A tryptophan, set on a helix beside a tyrosine, was the most distinctive residue of this site on the target, a bacterial transcriptional regulator of the HxlR family. Around that aromatic pair lay aliphatic side chains and charges of both signs. The binder was a 116-residue nanobody, numbered sequentially along its chain. Every structure and binding effect described here was inferred by computation, not observed.

Target sequence: MTKKDKSAYCPVDYAFQRIGGKYKGRILWYLKDGIMRYGELKRIVEGITPKMLTQTLRELESDELIRRKVYKEVPPRVEYRLSETGKELVPFIDQMRIWGEKQMALD

Starting nanobody: QVQLQESGGGLVQPGGSLRLSCAASGDVSRIIMLGWYRQSPGKQRELVATIFSDGDTNHVYSVKGRFTISRENAKNAWYLQMNSLKPEDTGVYYCHAHLRGLGESWGQGTQVTVSS

Predicted starting complex, target first:
């Protein structure tokens, strides 16, 4: 998931290459109100495996949508937060959530 | 539909203690994580502590050892015990729940003021 398509630079395609997939939007949503630790994200993102969580967080960090901070303590504490660019996505994710809730009610 | 209501805020001297309560009503089985947040004047709201439905807890470094989040299952109530309070703990404290399906609910907030 490290390759990005350089075709004609459609802005919508650019966005989905960075936030698409099963977990990225959910992780960004859970980070909207502040810092979360790896274990907390693993618990709250239902169904995610440690391998998928680690890979997804690495991709989000590489795209500069989140920041990772490691504190020296025993055991080591690792925290994640939205970057300023990542915070800009929260209103769009919220609108998608609202739309999804309406669609699920019709099912 | 989950409703949250905080109580227990007030004015306290440095070094003092307070216990905040959060009462939940409605479809409380949807709560997967409950957190206490605080907002100091002129600052953005920040997470203080969390507790998951399985009882696991976490506290941010600045309050670790001084604050304890807990749950009383029989009453659908959560607590934040705040000891050794400092002036920098002053702010509005909010109870917040993450719900299954990316839902959320916020309480209205309770003021905590730490001043001599």
């Amino acid at each position: 998931m490290t390759k990005k398509d350089k075709s004609a630079y459609c802005p919508v395609d650019y966005a989905f290459q960075r936030i698409g997939g099963k977990y990225k939007g959910r992780i960004l949503w859970y980070l909207k109100d502040g810092i979360m630790r790896y274990g907390e994200l693993k618990r709250i993102v239902e169904g995610i495996t440690p391998k998928m969580l680690t890979q997804t967080l690495r991709e989000l960090e590489s795209d500069e949508l989140i920041r990772r901070k490691v504190y020296k303590e025993v055991p080591p504490r690792v925290e994640y937060r939205l970057s300023e660019t990542g915070k800009e996505l929260v209103p769009f994710i919220d609108q998608m959530r609202i739309w999804g809730e309406k669609q699920m009610a019709l099912d | 539909q989950v409703q949250l209501q905080e109580s227990g805020g007030g004015l306290v001297q440095p070094g003092g203690s307070l216990r905040l309560s959060c009462a939940a009503s409605g479809d409380v089985s949807r709560i997967i994580m409950l957190g206490w947040y605080r907002q100091s004047p002129g600052k953005q709201r920040e997470l203080v502590a969390t507790i998951f439905s399985d009882g696991d807890t976490n506290h941010v470094y600045s309050v670790k050892g001084r604050f304890t989040i807990s749950r009383e299952n029989a009453k659908n109530a959560w607590y934040l015990q705040m000891n050794s309070l400092k002036p920098e703990d002053t702010g509005v404290y909010y109870c917040h729940a993450h719900l299954r399906g990316l839902g959320e609910s916020w309480g209205q907030g309770t003021q905590v003021t730490v001043s001599s």

At the outset, the binder's CDR3 lay against the target's Trp29 and Tyr30, CDR1 covered Met36 and Ile44, and CDR2 met Arg37, Glu40 and Arg43. This nanobody served as the current lead until a variant surpassed it. All substitutions were in the binder.

Design 1 combined H98V and E104L, and predicted binding to the target was impaired. In CDR3, His98 had packed against the target's Tyr30 and Ile44, while Glu104 formed a salt bridge with Lys32 close to the like-charged Asp33. Leucine could not pair with a lysine, a possible cost, but the variant had no reliable pose in which to check.

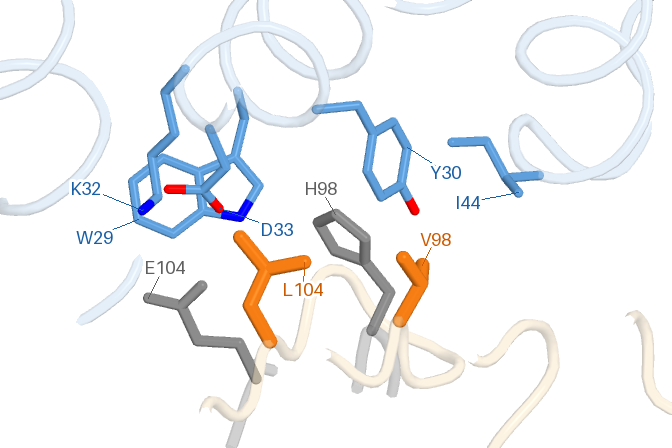
E104L and H98V near the target's Tyr30, Lys32, Asp33 and Ile44, with old side chains gray, new ones orange and target residues blue. Throughout, dashed lines are the polar contacts of just the one model drawn; some don't hold up in repeat predictions, and the text doesn't count them.

Design 2, carrying H98S and R100K, was predicted to bind less strongly than the current lead. Serine offered less surface than His98 to the target's Tyr30 and Ile44. Lysine kept the charge with which Arg100 had paired with the target's Glu46, but had a shorter reach. No dependable binding mode emerged.

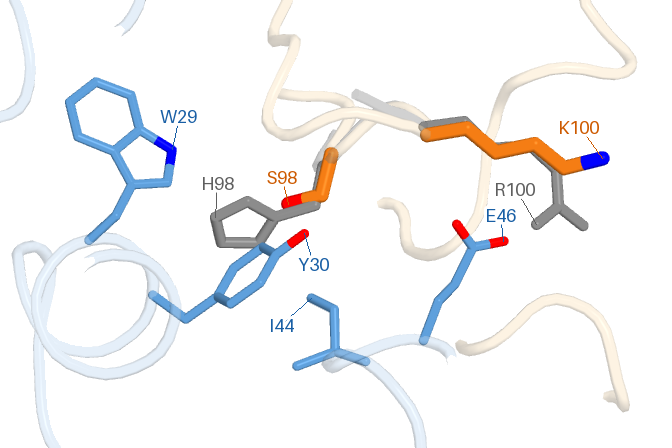
H98S and R100K with the target's Trp29, Tyr30, Ile44 and Glu46.

Design 3, I32T with D54K, was annotated from the prediction as probably a worse binder. Threonine put a hydroxyl where CDR1's Ile32 had lain against the target's nonpolar Ile44. In CDR2, Asp54 had only grazed the target's Arg43, and lysine brought a like charge to that area. Either could have hurt, and the pose was uncertain.

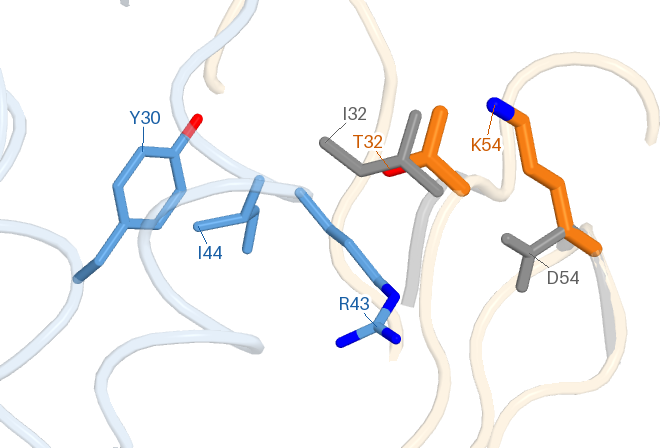
I32T and D54K overlaid on the earlier pose, near the target's Tyr30, Arg43 and Ile44.

For design 4, H59N with L102N, the predicted interface was likely worse than the current lead's. His59 in CDR2 had scarcely reached the target's Arg37. Leu102 in CDR3, however, had packed against Trp29, Tyr30 and Arg97, with a backbone hydrogen bond to Trp29. A small polar amide seemed ill suited to those rings, though the variant could not be placed with confidence.

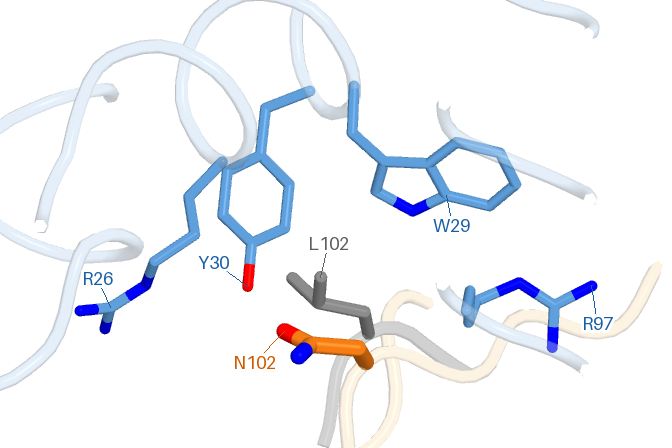
L102N overlaid on the earlier pose, among the target's Arg26, Trp29, Tyr30 and Arg97.

With I32L and L102M in place, design 5 far outperformed the current lead in the prediction. Leu32 kept the contact with the target's Ile44 and added Glu46. Met102 lost the backbone hydrogen bond but still packed against Trp29, Tyr30 and Arg97, and now reached Arg26. Its long, flexible side chain plausibly fitted well between aromatic rings and arginine stems. The gain belonged to the pair, and both were carried forward.

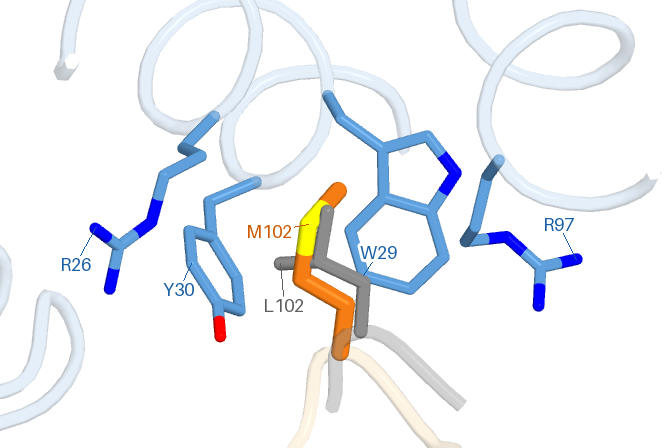
L102M among the target's Arg26, Trp29, Tyr30 and Arg97.

Design 6 introduced F52I and N58P in CDR2, and predicted binding was improved. Ile52 packed against the target's Glu40 and Arg43, as phenylalanine had. Pro58 gave up asparagine's hydrogen bonds to Arg37 and Glu40, and the binder's Asp56 lost its salt bridge and packing with Arg43. In exchange, the binder's Met33 reached the target's Glu40, and its Tyr61 reached Arg37. A smaller side chain and a stiffer backbone may have seated the loop better. This became the current lead.

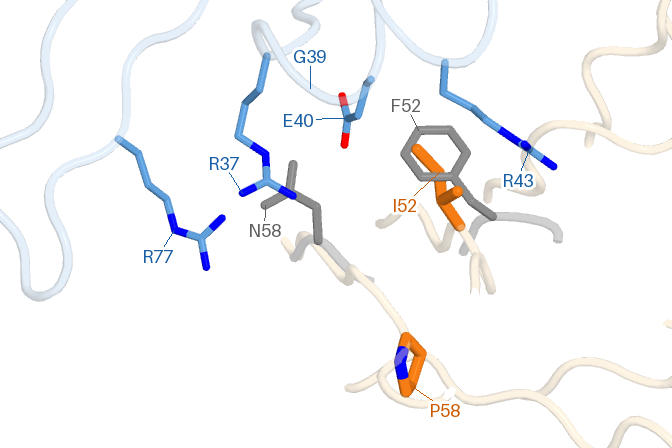
F52I and N58P with the target's Arg37, Glu40 and Arg43.

Design 7, carrying L32M and R100M, was predicted to bind far less strongly than the current lead. Met32 still touched the target's Glu46 but no longer Ile44. Arg100 had packed and formed a salt bridge with Glu46, despite lying near the target's Arg43, whereas Met100 held no stable contact. The binder's Gly101 also lost a backbone hydrogen bond to Glu46, and its Met33 left Glu40. These losses together may have loosened that edge of the interface.

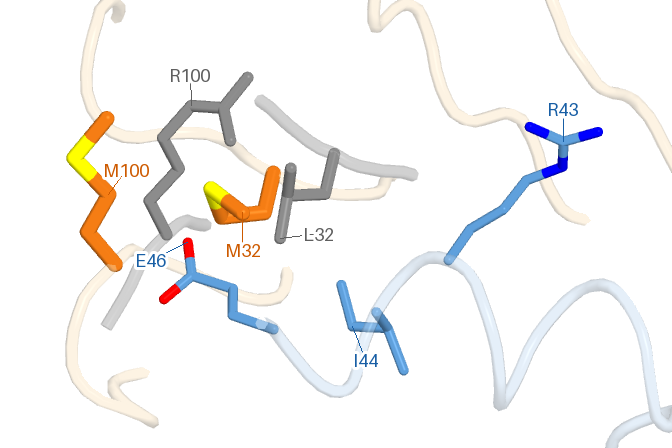
L32M and R100M with the target's Arg43, Ile44 and Glu46.

Design 8, L32F with I52T, was marked by the calculation as probably a much worse binder. A rigid ring replaced the leucine lying against the target's Ile44 and Glu46, and threonine offered less nonpolar surface to Glu40 and Arg43. Crowding at one position or underfilling at the other was conceivable, but no trustworthy pose was found.

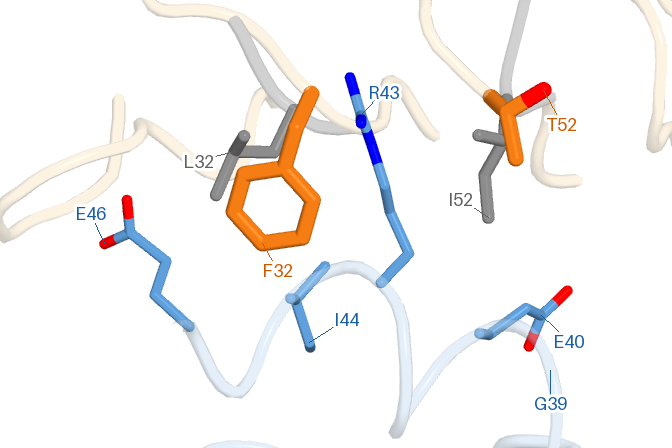
L32F and I52T overlaid on the earlier pose, near the target's Glu40, Arg43, Ile44 and Glu46.

For design 9, L32V with E104Q, the modelled interface was likely far worse than the current lead's. Valine shortened the side chain facing the target's Ile44 and Glu46. Glutamine kept the shape of Glu104 but removed the charge that paired with the target's Lys32. Conservative as both looked, the binder's position on the target became uncertain.

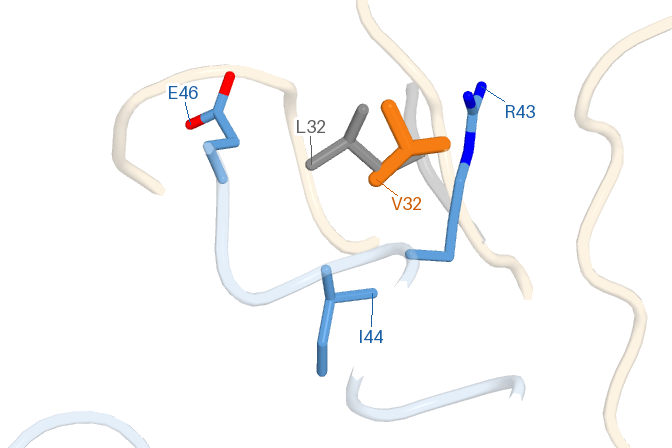
L32V overlaid on the earlier pose, beside the target's Arg43, Ile44 and Glu46.

With L32Q and M102F in place, design 10 was predicted to underperform the current lead by a wide margin. Glutamine brought a polar group to the target's Ile44. Phenylalanine stayed hydrophobic but lacked methionine's freedom to bend among the target's Arg26, Trp29, Tyr30 and Arg97. Without a credible pose, neither explanation could be singled out.

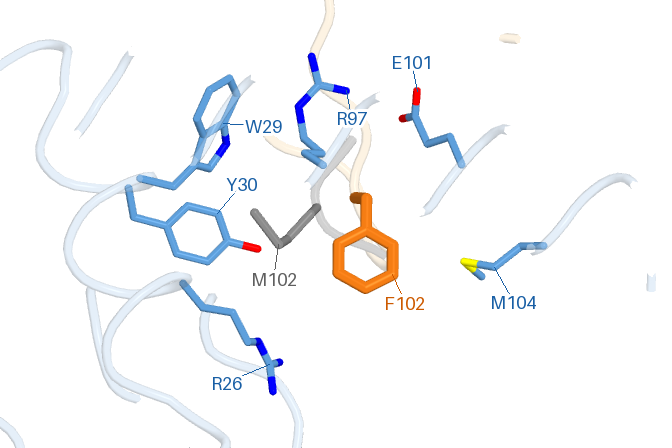
M102F overlaid on the earlier pose, among the target's Arg26, Trp29, Tyr30 and Arg97.

Design 11 paired L32F with E104A, and predicted binding was severely impaired. Phenylalanine again added bulk beside the target's Ile44, while alanine removed the salt bridge to its Lys32. The complex did not settle into a reliable arrangement. Leucine, glutamine and alanine at binder position 104 had now each accompanied a loss, suggesting that the charge mattered, although each had come with another substitution.

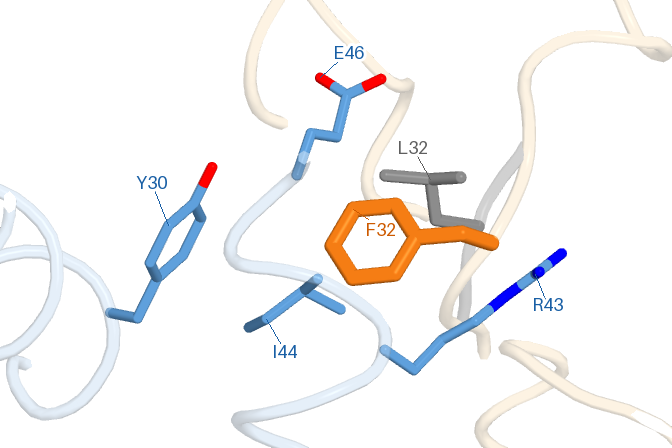
L32F overlaid on the earlier pose, near the target's Tyr30, Arg43, Ile44 and Glu46.

Design 12, carrying M33L and R100I, was expected to bind far less strongly than the current lead. Met33 in CDR1 had spanned the target's Met36, Glu40 and Ile44, a spread that the shorter, branched leucine might not cover. Isoleucine could not replace Arg100's salt bridge to the target's Glu46. The pose was too uncertain to show either effect.

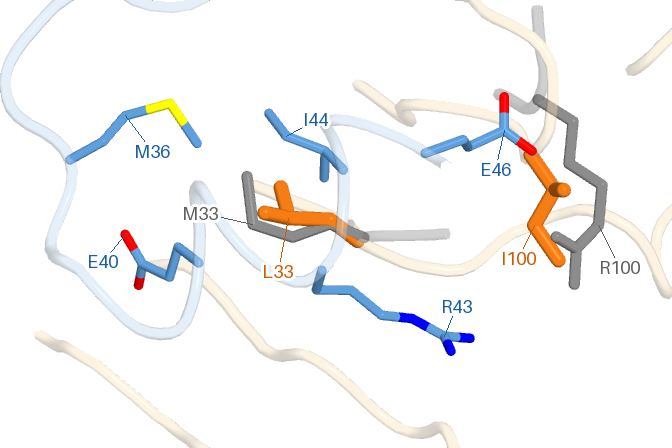
M33L and R100I overlaid on the earlier pose, near the target's Met36, Glu40, Ile44 and Glu46.

Design 13, T57P with H98V, was annotated from the prediction as probably a better binder, and became the current lead. Position 57 in CDR2 held no lasting contact before or after. Val98 packed against the target's Trp29 and Tyr30, where histidine had met Tyr30 and Ile44, and the pose shifted. The target's Asp33 gained a hydrogen bond from the binder's Tyr37, packing from Leu47, and a hydrogen bond to its backbone from Thr50. Meanwhile, the binder's Leu32 left Ile44 and Glu46, and its Met33 left Glu40. H98V had also appeared in the unsuccessful design 1, so its effect apparently depended on the accompanying residues.

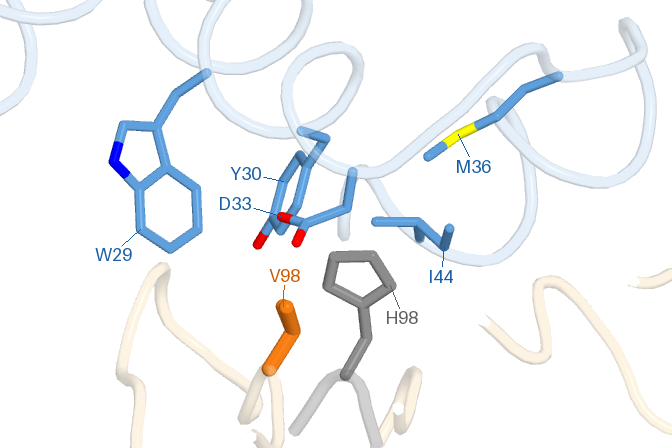
H98V with the target's Trp29, Tyr30, Asp33, Met36 and Ile44.

For design 14, R30S with G101L, the predicted interface was likely about equal to the current lead's. Binder position 30, in CDR1, stayed clear of the target. Gly101 in CDR3 had brushed the target's Tyr30 and Glu46, and leucine only brushed Tyr30. Elsewhere, the binder's Leu32 regained Ile44 and its Asp56 regained the Arg43 salt bridge, though close to the like-charged Glu40. The binder's Leu47 and Thr50 lost the target's Asp33. The trades seemed to cancel, and neither substitution was kept.

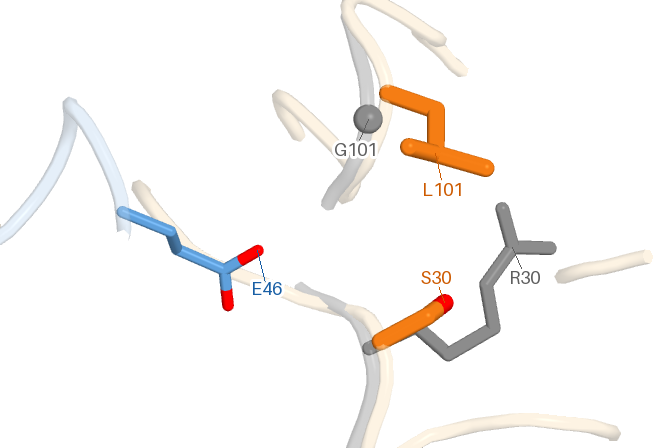
G101L and R30S, shown with the target's Glu46.

With R100K and G101L in place, design 15 roughly matched the current lead in the prediction. Lys100 lost the salt bridge to the target's Glu46, and Leu101 again only skimmed Tyr30. The other contacts shifted as in design 14, pointing to the shared G101L as the cause. The Glu46 salt bridge therefore appeared dispensable in this setting. The lead was unchanged.

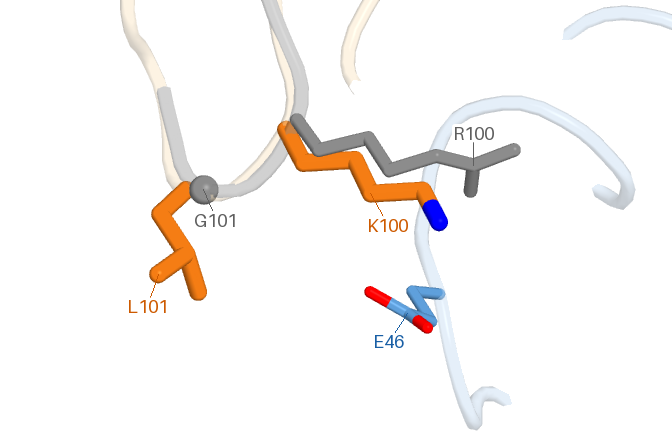
G101L and R100K, shown with the target's Glu46.

Design 16 combined H59K and M102G, and predicted binding was greatly impaired. His59 had packed against the target's Arg37 and Glu40 and hydrogen-bonded to Glu40, whereas lysine kept only a salt bridge with Glu40. Met102 had packed against Arg26, Trp29, Tyr30 and Arg97, with backbone hydrogen bonds to the last two, whereas glycine made just a backbone hydrogen bond to Trp29. The binder's Thr50 lost the target's Asp33, and Ile52 lost its backbone hydrogen bond to Arg43. New contacts from the binder's Asp56 to Arg43 and Arg100 to Glu46 did not compensate. Emptying the aromatic patch was a plausible cause, though it was not tested alone.

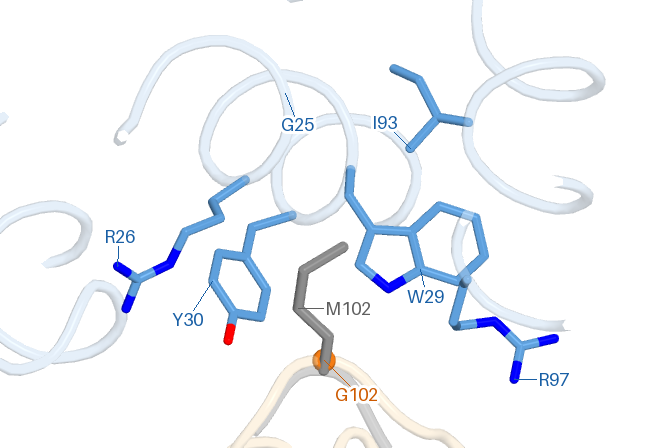
M102G among the target's Arg26, Trp29, Tyr30 and Arg97.

Design 13 was the best overall, carrying I32L, F52I, T57P, N58P, H98V and L102M. It was predicted to bind far better than the starting nanobody, with a confidently modelled interface.

Final nanobody: QVQLQESGGGLVQPGGSLRLSCAASGDVSRILMLGWYRQSPGKQRELVATIISDGDPPHVYSVKGRFTISRENAKNAWYLQMNSLKPEDTGVYYCHAVLRGMGESWGQGTQVTVSS

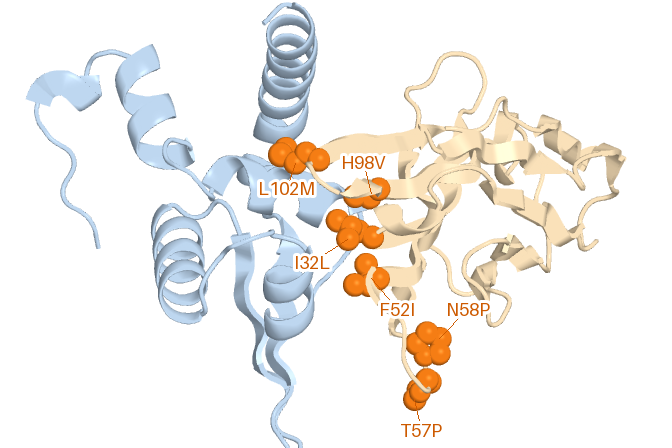
The whole final complex, with the target pale blue, the binder pale orange and side chains that differ from the start as orange spheres.

The predictions favored nonpolar cover for the target's Trp29 and Tyr30: a compact valine at binder position 98 and a long, flexible methionine at 102. They favored an acidic residue at 104, where glutamate paired with the target's Lys32 and Arg97 despite the nearby Asp94. The binder's Met33 and Ile52 supplied hydrophobic packing around the target's Met36, while Ser53 and His59 offered hydrogen bonds to Glu40, next to prolines at 57 and 58. The framework also took part, with Tyr37 and Leu47 joining CDR2's Thr50 at the target's Asp33, and Tyr61 resting on Gly34 and Ile35.

Leucine was favored at binder position 32, although it made no steady contact in the final pose, and positions 30, 100 and 101 showed some tolerance. The predictions argued against asparagine, phenylalanine or glycine at 102, against removing the charge at 104, and against threonine, methionine, phenylalanine, valine or glutamine at 32. Because substitutions always came in pairs, these preferences were inferences from combinations.